Side-chain replacements in a minibinder against a Paraperlucidibaca DUF4404 family protein

The surface covered by the binder was a largely helical, hydrophobic face of a DUF4404 family protein from Paraperlucidibaca, interspersed with charged side chains. All structures and binding effects described here were computed, and none was measured.

Target sequence: MSIQEMNRKMAEWRASMDAHALEPQQRKVMEESMDAMALQFRSNQPPSAEAFESELHRLEMMWAADHPLLATIITETLRRLSAMGI

Starting binder sequence: SEEKIKRWEKLVEQLKELDEALERGDYEAVVVDLFENNEETKLSEEEIEEMIKLILEEIKKHPKIAKAFFFVLGIIIPFAIELLEELIEAEKAS

Predicted structure:
């Protein structure tokens, strides 16, 4: 996925967040995490597994505050990445 | 190693199936595929089925929140695919 395609997808998803009834703090965490993940593709450097996992953990904690069952989906994704040695 | 590359390639295939389900809005398929295809879990088959049931009930109970969550997941899964594909390429080059 090119950096331009990633940025376009992120912009589309940011614009649609207003329709999904996120709380202001939840929106802020999600936007910051998406921006941090998009920065992984800004240079010719490969994405960092540690940075990606850190942002996934932030999103997991944000969703777990009010929706712990949904947050388990992110938990399981993190477990799969960690078990593969990432 | 070749064994690690095969495991990563299998995970990439599974994540691509999840991404296809996300793009078509089939949130049940996403949940079922993620939890049933996870051979690394310590949960029994019965515990997995109960967890899937509870998650699907939560999705029905809060459809707007679930939709927002699955938009977030629709960013996460492609990102994980890209990361794994780059790790696979690097491992093959070493």
């Amino acid at each position: 996925m090119s950096i331009q395609e990633m940025n376009r997808k992120m912009a589309e998803w940011r614009a649609s967040m207003d329709a999904h009834a996120l709380e202001p703090q939840q929106r802020k965490v999600m936007e910051e995490s998406m921006d941090a993940m998009a920065l992984q593709f800004r240079s010719n450097q490969p994405p960092s597994a540690e940075a990606f996992e850190s942002e996934l953990h932030r999103l997991e904690m944000m969703w777990a505050a009010d929706h712990p069952l949904l947050a388990t989906i992110i938990t399981e994704t993190l477990r799969r990445l960690s078990a593969m040695g990432i | 190693s070749e064994e690690k590359i095969k495991r990563w390639e299998k995970l990439v295939e599974q994540l691509k199936e999840l991404d296809e389900a996300l793009e078509r809005g089939d949130y049940e398929a996403v949940v079922v595929d993620l939890f049933e295809n996870n051979e690394e879990t310590k949960l029994s088959e019965e515990e997995i089925e109960e967890m899937i049931k509870l998650i699907l009930e939560e999705i029905k109970k809060h459809p707007k929140i679930a939709k927002a969550f699955f938009f977030v997941l629709g960013i996460i899964i492609p990102f994980a695919i890209e990361l794994l594909e780059e790790l696979i390429e690097a491992e093959k080059a070493s």

The 94-residue binder engaged mainly through its fourth helix, where F69, F71, I76, F79 and L83 met hydrophobic and aromatic target side chains. Its first helix lay against target M84, its second against target I73, E76 and R80, and its third against target L69. Each mutant was made from, and compared with, the best design so far, termed the template.

The predicted effect of F to L at position 71 with L to M at position 83 was weaker binding. Binder F71 had rested against target W13 and H20, whereas leucine only grazed W13 and S16. Binder M83 kept the contacts with target P47, A49 and F52, so lost aromatic packing seemed the likelier cause, although neither replacement was isolated.

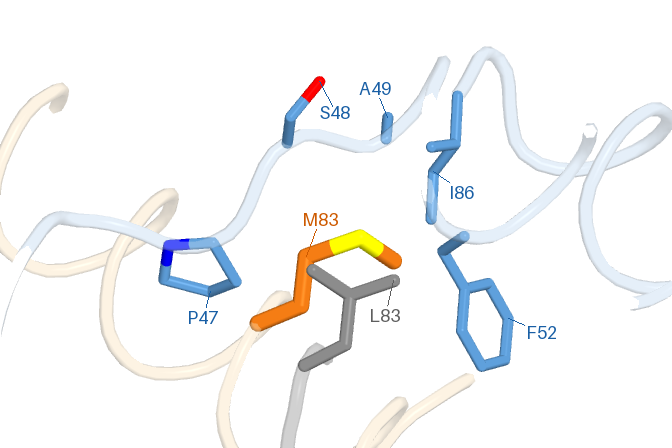
L to M at position 83 near target P47, A49 and F52, with the old side chain gray, the new one orange and target residues blue. In every panel, a dashed line is a polar contact in that particular model; the text goes by what most predictions agree on, which may be fewer bonds.

With E to R at position 58 and F to Y at position 71, the binder was predicted to grip the target far worse. Both kept their partners, with the arginine adding target L70 and the tyrosine target S16. A bulky cation beside leucines or a poorly accommodated hydroxyl may have been costly.

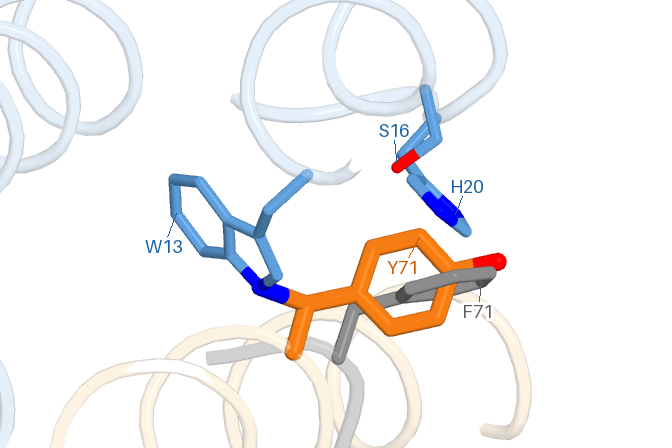
F to Y at position 71, with target W13, S16 and H20.

Against the template, F to Y at position 69 with L to D at position 83 gave far weaker predicted binding. The tyrosine lost contact with target I73. The aspartate touched target S48 and hydrogen-bonded to the A49 backbone, but gave up packing against P47, A49 and F52. A carboxylate probably suited this nonpolar patch poorly, though both replacements could have contributed.

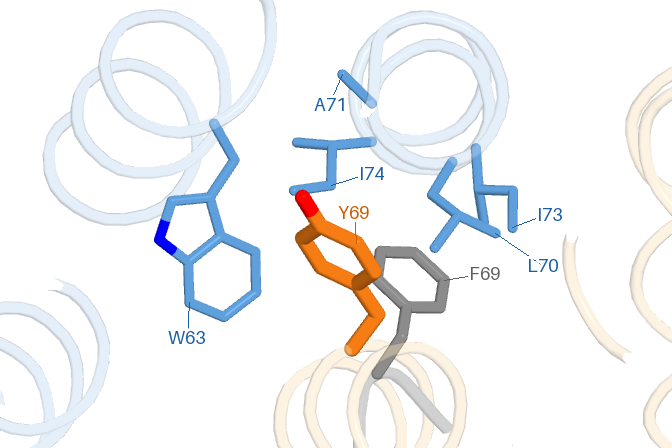
F to Y at position 69, with target W63, L70, I73 and I74.

Following K to R at position 67, the modelled complex was about equally stable, and the template was retained. The lysine had only brushed target H20 and the arginine made no lasting contact, consistent with a conservative exchange at the edge of the interface.

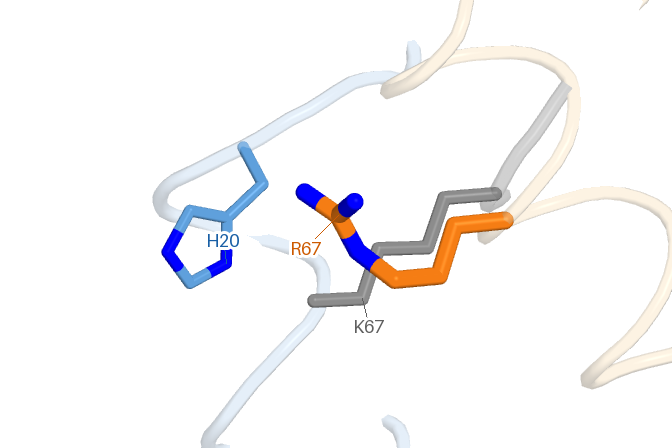
K to R at position 67, with target H20.

K to T at position 64 with G to F at position 74 produced looser predicted binding. Both positions gained packing, threonine against target H20 and L22 and phenylalanine against target K9. These gains did not explain the result, although contacts were lost elsewhere, including the hydrogen bond from binder Q14 to target R80.

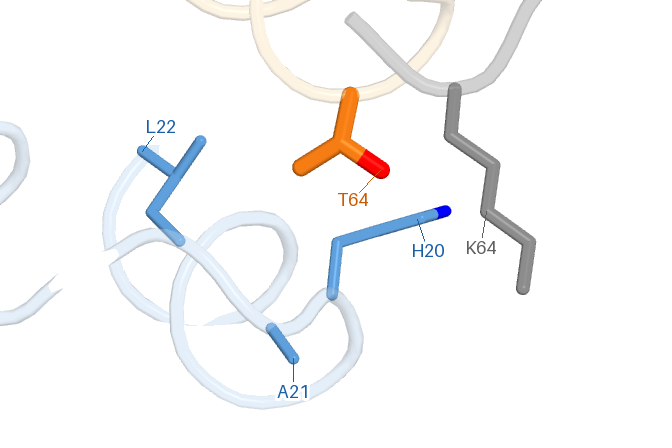
K to T at position 64, with target H20, A21 and L22.

The binder bearing E to V at position 58 and P to T at position 78 was predicted to stick to the target better than the template. Valine kept target L69 and added L70, a nonpolar match for both leucines. Threonine exchanged proline's contact with target M1 for packing against M6 and a hydrogen bond to K9. Removing proline may also have relaxed the fourth helix, but the contributions were not separated. Both replacements were carried forward.

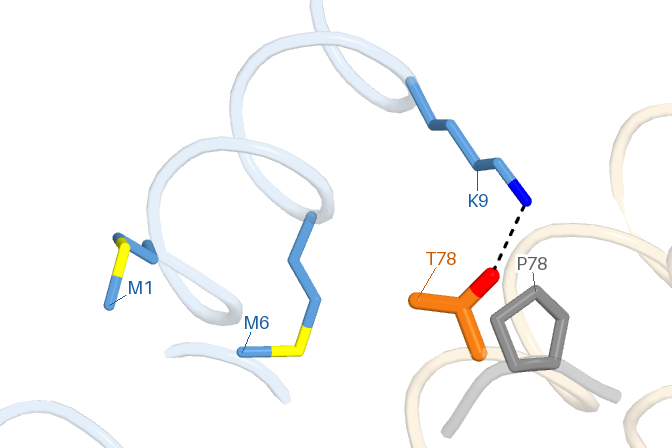
P to T at position 78, with target M1, M6 and K9.

The computed effect of F to W at position 69 with E to N at position 86 was much weaker binding. Tryptophan retained target W63 and L70 but lost I73 and I74, suggesting that the larger ring could not sit where phenylalanine had. Asparagine kept target P47 but lost F41.

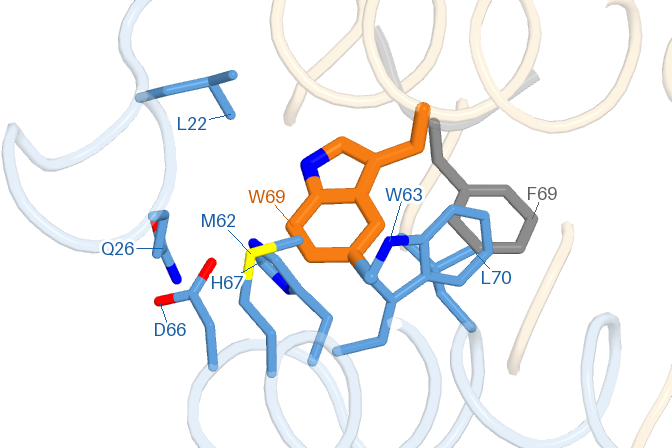
F to W at position 69, with target residues including W63, H67 and L70.

With F to K at position 70, the binder was expected to grip the target about as well, and the template was unchanged. Phenylalanine had touched target I73, whereas lysine found no steady partner. That contact appeared dispensable, or was offset by gains such as binder F71 reaching target M17.

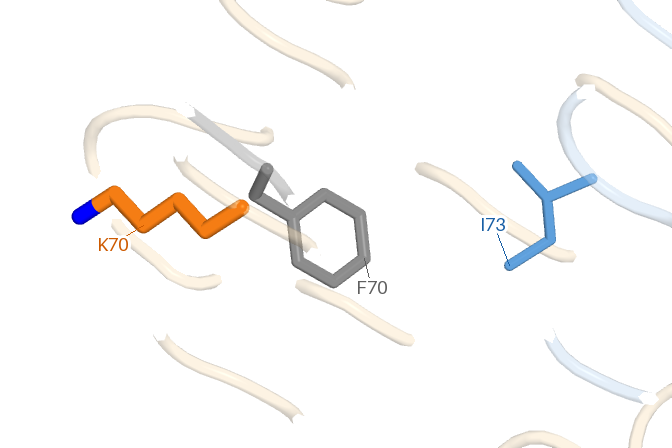
F to K at position 70, with target I73.

Relative to the template, V to R at position 31 with L to V at position 87 was computed to bind more weakly. Arginine lost a marginal contact with target I73, while valine settled against target I86. Elsewhere, binder L11 left target R80 and L81, and binder D33 lost its salt bridge to R80, so the cost may have been indirect.

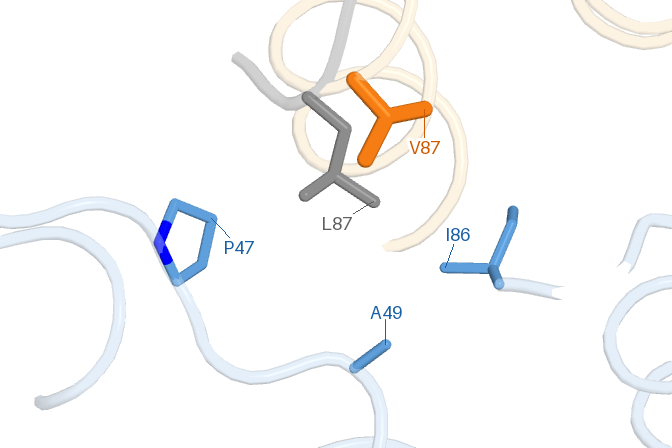
L to V at position 87, with target P47, A49 and I86.

Following Q to W at position 14 and N to Q at position 37, the predicted stability of the complex was about the same, and neither was kept. Both positions had lightly touched target R80, which now gained tryptophan packing and a hydrogen bond from the backbone of binder Q37. Binder L11 and D33 lost contacts with that arginine, suggesting an even trade.

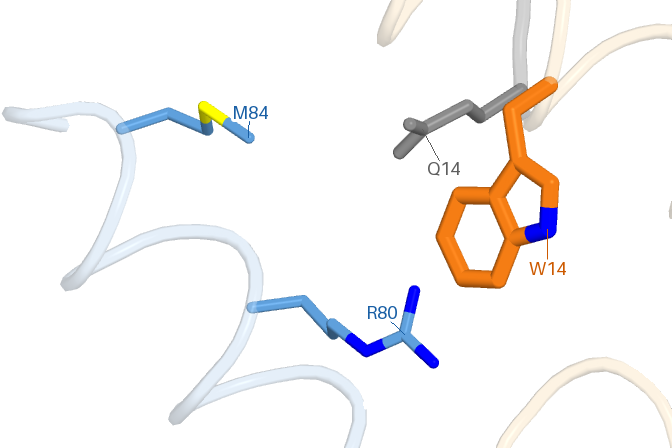
Q to W at position 14, with target R80 and M84.

G to R at position 74 with T to D at position 78 produced tighter predicted binding. Arginine made no steady target contact, and aspartate lay against target W13 in place of M6 and K9. Binder D19 and E23 lost salt bridges to target K9, while binder K67, A68 and F71 gained target H20, A21 and M17, respectively. The fourth helix may have seated better, since the local contacts offered little explanation. This mutant became the template.

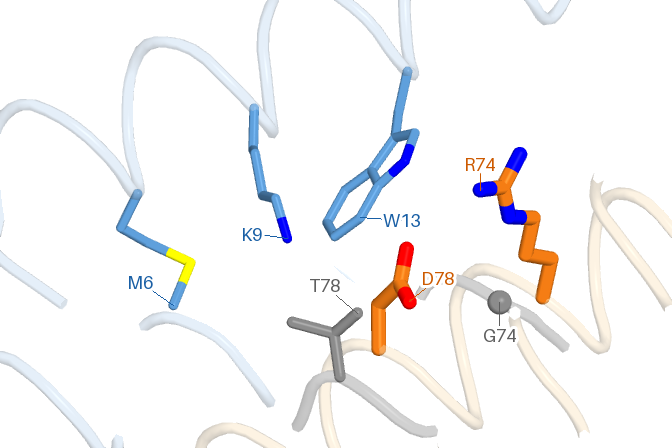
T to D at position 78 and G to R at position 74, with target M6, K9 and W13.

The binder bearing Q to D at position 14 was predicted to hold the target about as well as the template, which was retained. Glutamine hydrogen-bonded to target R80 in this template, whereas the shorter aspartate scarcely reached it. That bond apparently contributed little.

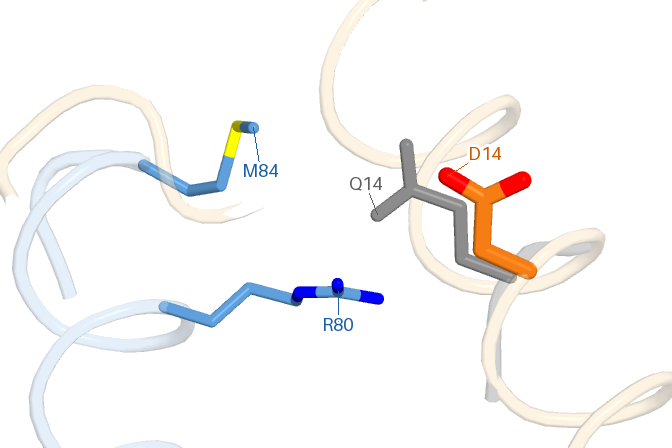
Q to D at position 14, with target R80 and M84.

The predicted effect of V to T at position 72 was stronger binding. Threonine kept valine's contact with target M30, added packing against L59 and W63, and hydrogen-bonded to W63. Being similar in shape to valine, it probably supplied a polar partner for the tryptophan without crowding the site. This replacement, made alone, was carried forward.

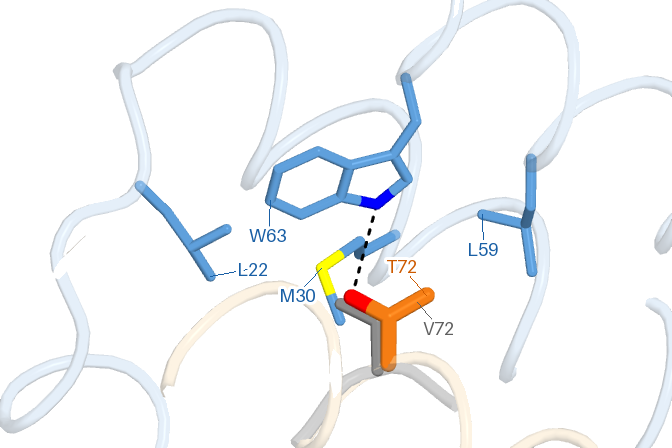
V to T at position 72, with target M30, L59 and W63.

With F to Y at position 69 alone, the binder was predicted to grip the target worse. Tyrosine kept all of phenylalanine's partners, added target A71 and hydrogen-bonded to the backbone of target L70 and I74. Burying a hydroxyl in this hydrophobic pocket may have cost more than the new bonds returned.

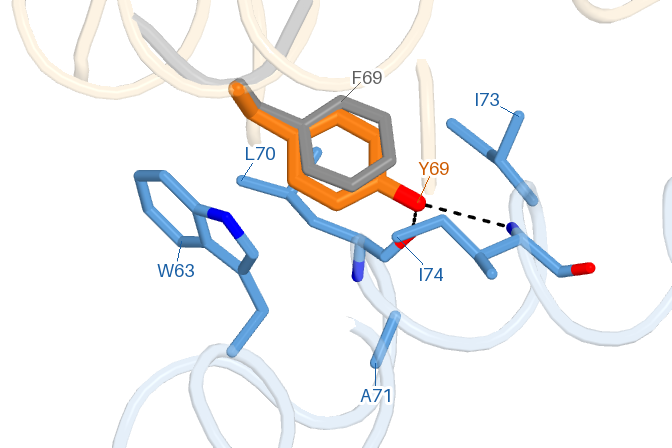
F to Y at position 69, with target W63, L70, A71, I73 and I74.

Against the template, F to Y at position 69 with F to I at position 70 gave far weaker computed binding. Both positions lost target I73, and the tyrosine now touched target M30 and H67. The decline exceeded that for tyrosine alone, implicating isoleucine in this combination. Because lysine at binder position 70 had been tolerated, losing that position's contact was probably not sufficient explanation.

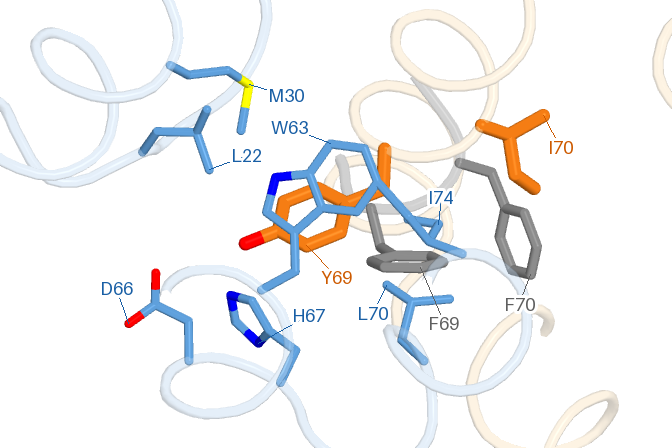
F to Y at position 69 and F to I at position 70, with target M30, W63, H67, L70 and I74.

Following I to L at position 65 and L to Y at position 87, the modelled complex was less stable. Leucine kept target H67 and added W63 and L70, while tyrosine replaced glancing contacts with hydrogen bonds to the backbone of target P47 and A49. These gains did not account for the decline, though binder A68 and F71 lost some packing.

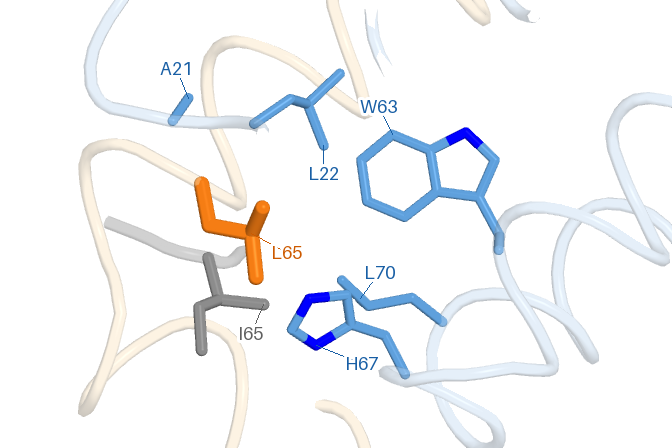
I to L at position 65, with target W63, H67 and L70.

The best design overall carried E to V at position 58, V to T at position 72, G to R at position 74 and P to D at position 78. It was predicted to bind far better than the starting design, and its interface was modelled with confidence.

Final binder sequence: SEEKIKRWEKLVEQLKELDEALERGDYEAVVVDLFENNEETKLSEEEIEEMIKLILEVIKKHPKIAKAFFFTLRIIIDFAIELLEELIEAEKAS

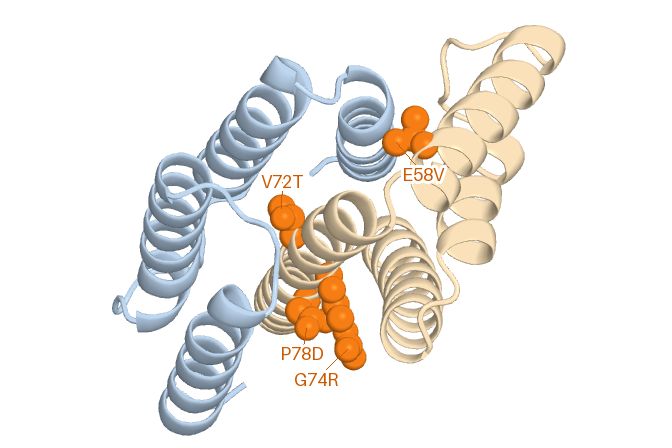
The whole final complex, with the target pale blue, the binder pale orange and side chains differing from the start as orange spheres.

Taken together, the predictions favored a largely hydrophobic fourth helix with closely fitted side chains. The clearest preferences were phenylalanine at binder position 69, against target W63, L70, I73 and I74, and threonine at binder position 72, hydrogen-bonded to target W63. Paired replacements gave less certain support for phenylalanine at 71, leucine at 83, a small nonpolar residue at 58, and arginine at 74 together with aspartate at 78. Binder I75, I76 and F79 supplied further hydrophobic packing, as did W8, L11 and F35 from other helices, but none was varied.

The predictions disfavored tyrosine or tryptophan at binder position 69 and, with the same caution about pairs, aspartate at 83, arginine at 58, leucine or tyrosine at 71, and valine or tyrosine at 87. The replacements at 14, 37 and 67, and lysine at 70, made little difference. Additional contacts did not reliably improve predicted binding, which was best when the aromatic side chains at 69 and 71 were preserved and the residues around them adjusted.